A tyrosine followed by two phenylalanines at the end of a helix is the landmark of this site on the toxin HicA, from an Actinomycetes bacterium. The binder was a nanobody, numbered here sequentially along its chain. All structures and binding outcomes were computed by a structure prediction model, and none was measured experimentally.

Target: MKKIEKSLRNLRNNPENAQFAELLAVCVYFFGKPHRHGGSHIVFRTGLLEDPRIVIQARGKSAMGYQVRQLLMLIDKMERDSSHD

Starting nanobody: QVQLQESGGGLVQAGGSLRLSCAASGSISSLDGMGWYRQAPGKEREFVAGIPPFRISKYADSVKGRFTISRDNAKNTVYLQMNSLKPEDTAVYYCAVLRSEGILQALTNIEGYDYWGQGTQVTVSS

At the start, CDR3 residues Gly102, Ile103 and Leu104 hydrogen-bonded backbone to backbone with the target's Val28, Tyr29 and Phe30. In CDR2, Phe54 lay against target Phe30, Met78 and Glu79, while CDR1 reached target Met1 and Glu5. Each round began from the best design so far.

The first round changed leucine 31 to isoleucine in CDR1, and predicted affinity was much higher. Leu31 had touched target Met1 and Glu5 and hydrogen-bonded to Tyr29 through the backbone. Ile31 instead made a backbone hydrogen bond to target Lys2, while binder Asp32 gained a salt bridge to Lys2 and both packed against and hydrogen-bonded to Tyr29. The branched side chain probably helped by repositioning the loop. The edit was kept.

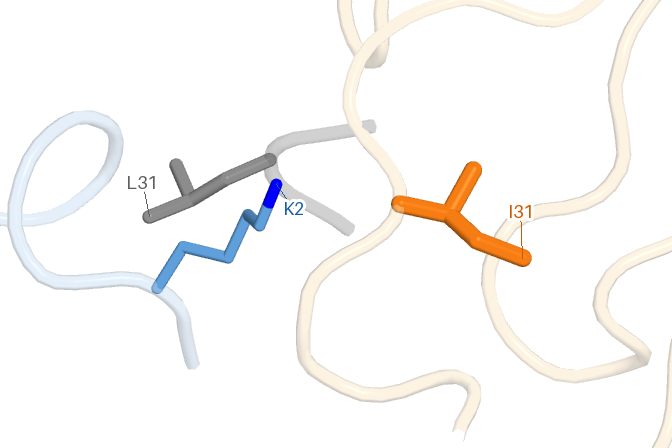
Leucine 31 to isoleucine beside target Lys2, with the old side chain gray, the new one orange and target residues blue. Each close-up shows one of several predicted models, with close polar atoms joined by dashes; the text goes by what most predictions agree on, which may be fewer bonds.

Changing isoleucine 56 to histidine in CDR2 left the nanobody predicted to bind far worse. By this stage Ile56 occupied the patch formed by target Phe30, Met78 and Glu79, and with histidine the complex could not be modelled reliably. A polar ring probably suits that largely greasy surface poorly.

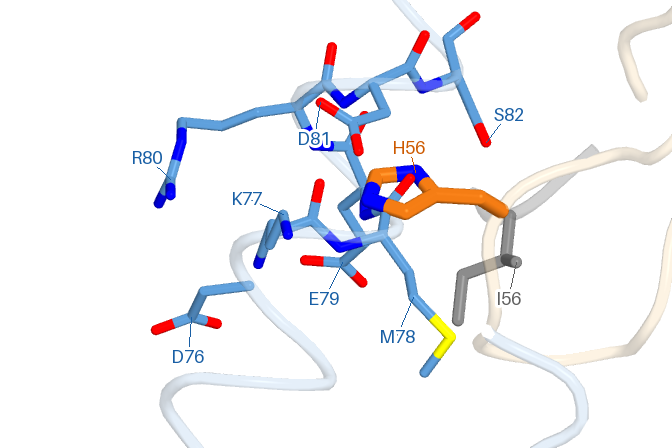
Isoleucine 56 to histidine, with the target stretch from Asp76 to Ser82.

The next round paired arginine 55 to lysine with glycine 102 to leucine, and predicted affinity was much lower. In CDR2, Arg55 had only grazed target Met78, Glu79 and Ser82, whereas Gly102 bonded to the backbone of Val28 and Tyr29. No dependable arrangement emerged. Crowding at 102 is plausible, but this round could not separate the edits.

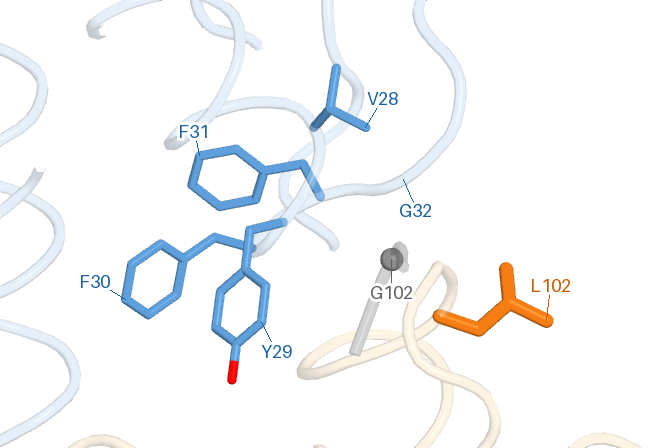
Glycine 102 to leucine, with target Val28 through Gly32.

With leucine 104 to proline in CDR3, the design was predicted to bind much worse. Leu104 had bonded to the backbone of target Phe30 and nestled against Phe30, Phe31 and Met78. Proline has neither an amide hydrogen nor leucine's reach, which may explain why its complex was uncertain.

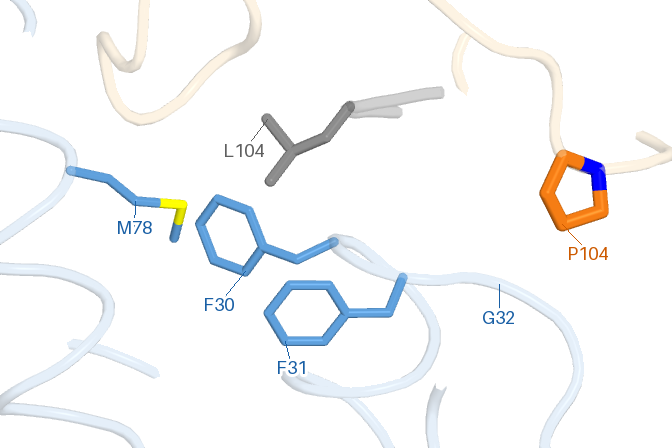
Leucine 104 to proline, with target Phe30, Phe31, Gly32 and Met78.

Glycine 102 to arginine, made alone, gave a far lower predicted affinity. The backbone pairing with target Val28 and Tyr29 gave way to an unreliable model. So close an approach probably leaves little room for a side chain, or requires a conformation that glycine adopts most easily.

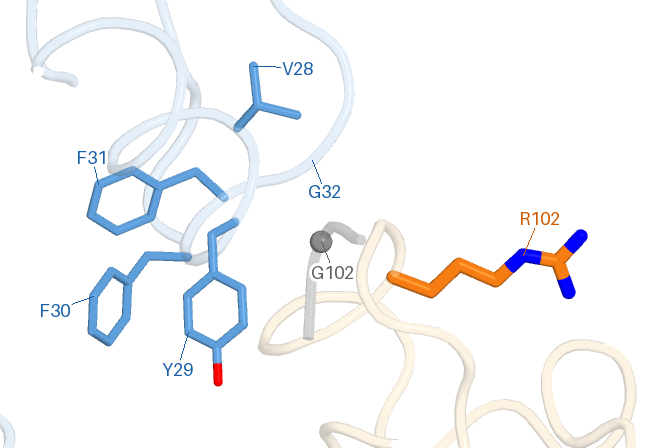
Glycine 102 to arginine, with target Val28 through Gly32.

After proline 53 to leucine in CDR2, predicted affinity was higher. Pro53 had rested on target Tyr29 alone. Leu53 kept that contact, reached Lys2 and added a backbone hydrogen bond to Tyr29, while binder Asp32's bond to Tyr29 switched to one involving backbone. A longer side chain and a freer main chain may both have helped. This edit was carried forward.

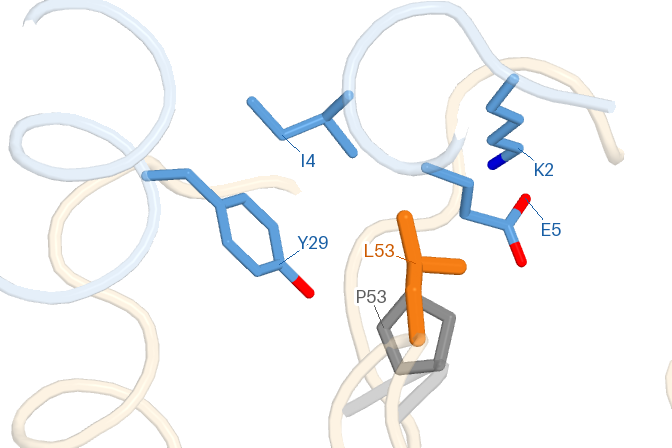
Proline 53 to leucine, with target Lys2, Ile4, Glu5 and Tyr29.

Next door, proline 52 to leucine made predicted affinity much lower. Pro52 had sat against target Tyr29, but Leu52 found no lasting contact. Binder Leu53 shifted from Lys2 toward Glu5 and lost its hydrogen bond to Tyr29, suggesting that this proline shapes the loop for its neighbor.

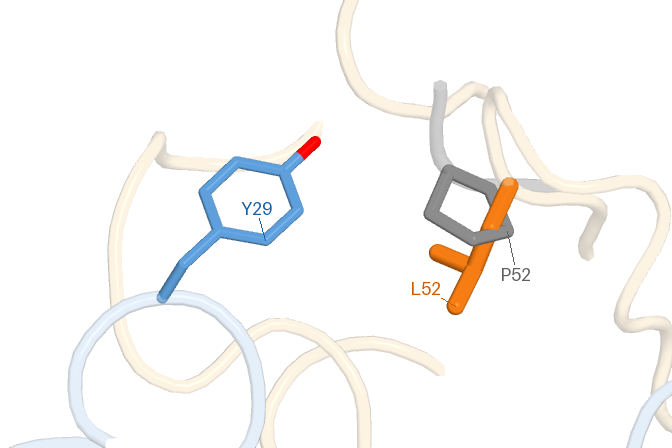
Proline 52 to leucine beside target Tyr29.

The variant with isoleucine 56 to tryptophan was predicted to bind worse. Trp56 kept target Met78 but traded Phe30 and Glu79 for Ser82. Binder Phe54, which by now lay against target Ile4, Glu5 and Leu8, left them for Met78 and Glu79. The large ring apparently displaced the loop.

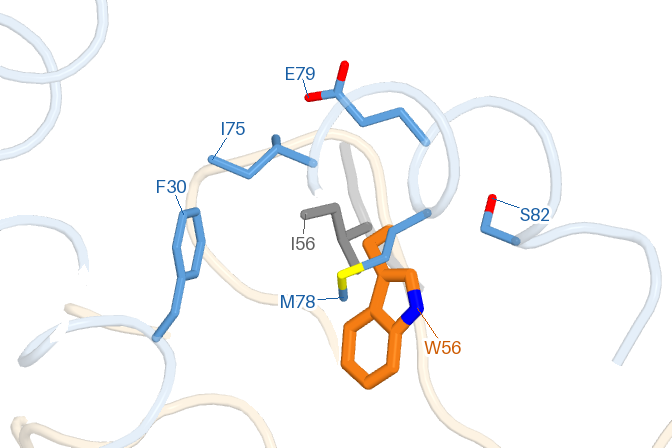
Isoleucine 56 to tryptophan, with target Phe30, Ile75, Met78, Glu79 and Ser82.

For leucine 104 to serine, predicted affinity was far lower. No trustworthy complex was obtained, although serine could in principle keep the backbone bond to target Phe30. Together with the proline result, this suggests that leucine's hydrophobic packing against Phe30, Phe31 and Met78 matters in itself.

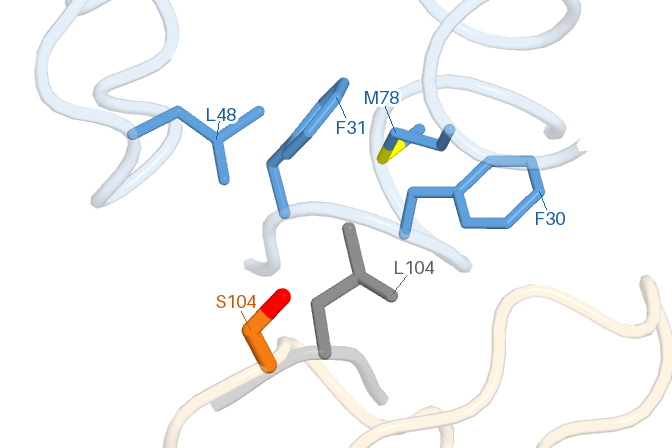
Leucine 104 to serine, with target Phe30, Phe31, Leu48 and Met78.

Isoleucine 56 to serine was predicted to bind much worse. The model could not place this nanobody with confidence. A small hydroxyl side chain presumably cannot cover target Phe30 and Met78 as isoleucine did.

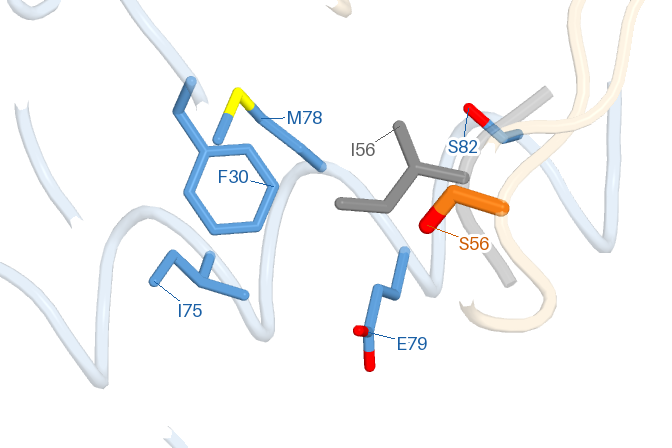
Isoleucine 56 to serine, with target Phe30, Ile75, Met78, Glu79 and Ser82.

Proline 52 to aspartate and leucine 53 to glycine came together, and predicted affinity was much lower. Both original residues had leaned on target Tyr29, with Leu53 also touching Lys2, and without them the binding mode was unresolved. The pair removed nonpolar surface and probably loosened the loop, though neither edit can be singled out.

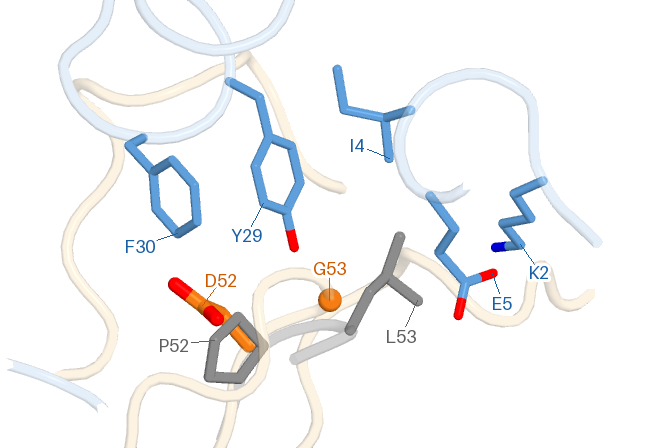
Proline 52 to aspartate and leucine 53 to glycine, with target Lys2, Ile4, Glu5, Tyr29 and Phe30.

A round with phenylalanine 54 to isoleucine produced a lower predicted affinity. Phe54 had spanned target Ile4, Glu5, Leu8, Tyr29 and Phe30, whereas Ile54 reached only Leu8 and Phe30. Binder Leu53 picked up Glu5, but the smaller side chain seems to have underfilled the space between the target helices.

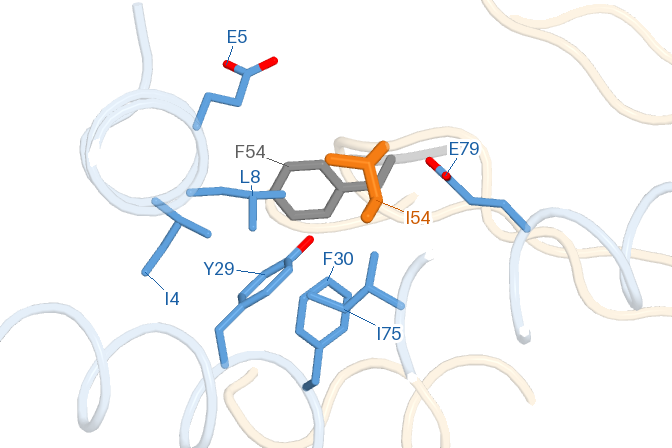
Phenylalanine 54 to isoleucine, with target Ile4, Glu5, Leu8, Tyr29, Phe30, Ile75 and Glu79.

When isoleucine 31 to aspartate was tried, the design was predicted to bind far worse. Asp31 exchanged the backbone bond to target Lys2 for packing against Lys3 and Ile4 and hydrogen bonds to Ile4 and Tyr29. Binder Asp32 lost its hold on Tyr29, and Leu53 moved from Lys2 to Phe30. The new contacts apparently came at the cost of a better arrangement around Lys2 and Tyr29.

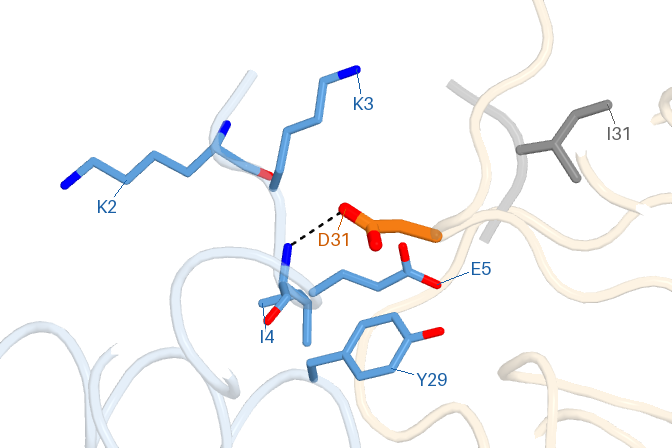
Isoleucine 31 to aspartate, with target Lys2 through Glu5 and Tyr29.

Aspartate 32 to asparagine, combined with isoleucine 103 to valine, gave a higher predicted affinity. Asn32 preserved the packing and backbone bond with target Tyr29 and added a hydrogen bond to Lys2. Val103 kept isoleucine's backbone bonds and packing with Tyr29 and Phe30, and binder Tyr59 gained contact with target Asp85. Neither edit was tested alone, so the credit belongs to the pair, and both were kept.

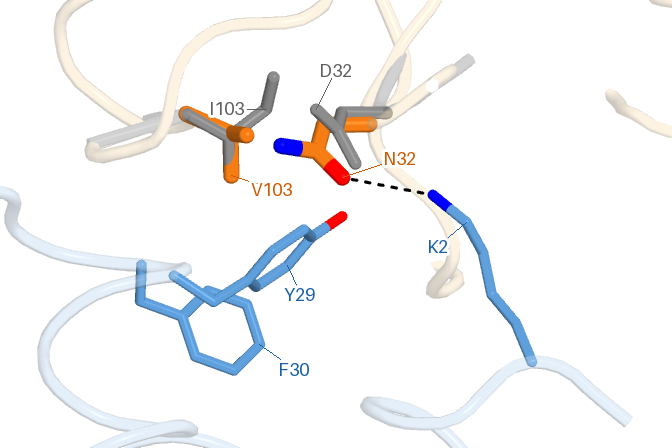
Aspartate 32 to asparagine and isoleucine 103 to valine, with target Lys2, Tyr29 and Phe30.

Predicted affinity was far lower with glycine 102 to proline. Pro102 touched target Phe31 and Gly32 instead of bonding to Val28 and Tyr29. Binder Val103 and Leu104 also lost their backbone bonds to Phe30, and Glu101 left Val28. As with arginine, the position seemed to need glycine's small size or flexibility.

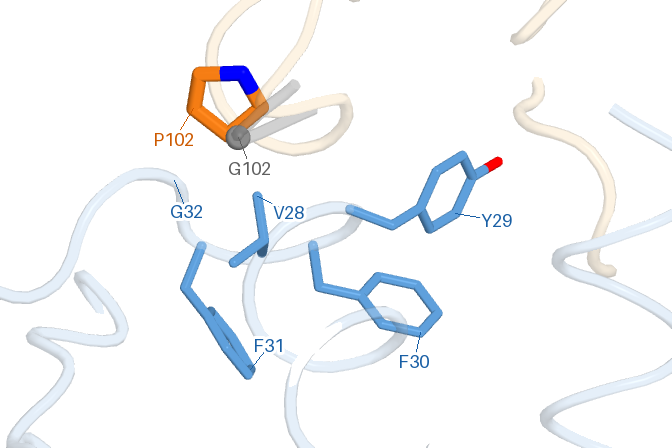
Glycine 102 to proline, with target Val28 through Gly32.

The nanobody carrying phenylalanine 54 to tryptophan was predicted to bind worse. Trp54 retained target Leu8 and Phe30, reached Arg12 and hydrogen-bonded to Glu79, but gave up Ile4, Glu5 and Tyr29. Like isoleucine, it missed part of the surface that phenylalanine covered, and the added bond apparently did not compensate.

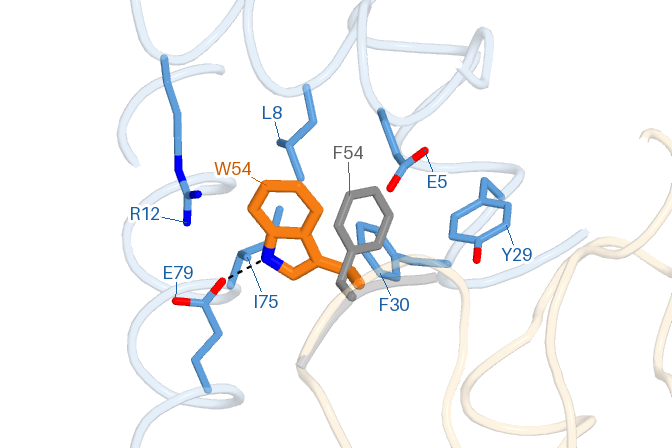
Phenylalanine 54 to tryptophan, with target Glu5, Leu8, Arg12, Tyr29, Phe30, Ile75 and Glu79.

Serine 57 to threonine with glutamate 101 to glycine left predicted affinity essentially unchanged. In CDR2, Thr57 kept serine's backbone hydrogen bond to target Ser82. In CDR3, Gly101 only brushed Val28, where glutamate had packed, and binder Tyr59 lost target Asp85. These contacts may be peripheral, unless opposing effects cancelled. The edits were not kept.

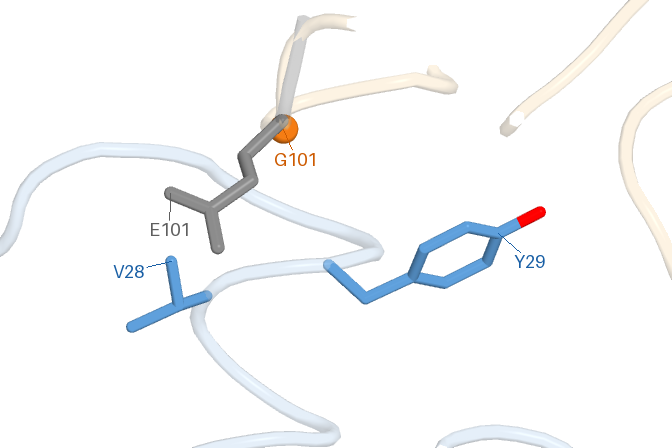
Glutamate 101 to glycine, with target Val28 and Tyr29.

With serine 29 to aspartate and isoleucine 56 to aspartate, predicted affinity was much lower. In CDR1, Asp29 lost serine's backbone bond to target Lys2. Asp56 abandoned Phe30 and Met78 and hardly reached Glu79, and binder Ser57 and Tyr59 lost their contacts. A carboxylate on a greasy patch beside a glutamate fits the earlier losses at 56, but the edit at 29 may also have contributed.

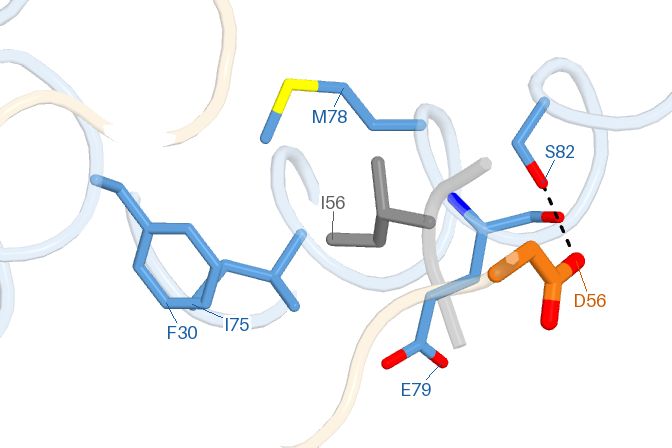
Isoleucine 56 to aspartate, with target Phe30, Ile75, Met78, Glu79 and Ser82.

The best design overall combined leucine 31 to isoleucine, aspartate 32 to asparagine, proline 53 to leucine and isoleucine 103 to valine. It was predicted to bind far better than the starting nanobody, with a confidently modelled interface.

Final nanobody: QVQLQESGGGLVQAGGSLRLSCAASGSISSINGMGWYRQAPGKEREFVAGIPLFRISKYADSVKGRFTISRDNAKNTVYLQMNSLKPEDTAVYYCAVLRSEGVLQALTNIEGYDYWGQGTQVTVSS

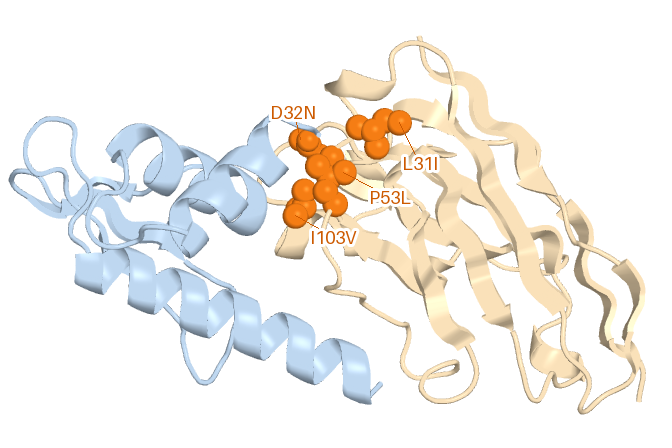
The final complex, with the target pale blue, the nanobody pale orange and side chains that differ from the start as orange spheres.

For this target, the predictions favor a binder that pairs its backbone with Val28 through Phe30 and covers the neighboring hydrophobic surface with closely fitting side chains. In CDR3, that means glycine at 102, a branched aliphatic residue at 103, and leucine at 104 against target Phe30, Phe31 and Met78. In CDR2, they favor proline at 52 and leucine at 53 on target Tyr29, phenylalanine at 54 across Ile4, Leu8 and the aromatic rings, and isoleucine at 56 over Phe30 and Met78. In CDR1, they favor isoleucine at 31 and, alongside Val103, asparagine at 32 to engage target Lys2 and Tyr29. They weigh against replacing Gly102 or Pro52, putting polar residues at 56 or 104, proline at 104 or aspartate at 31, shrinking Phe54, and enlarging 54 or 56 to tryptophan.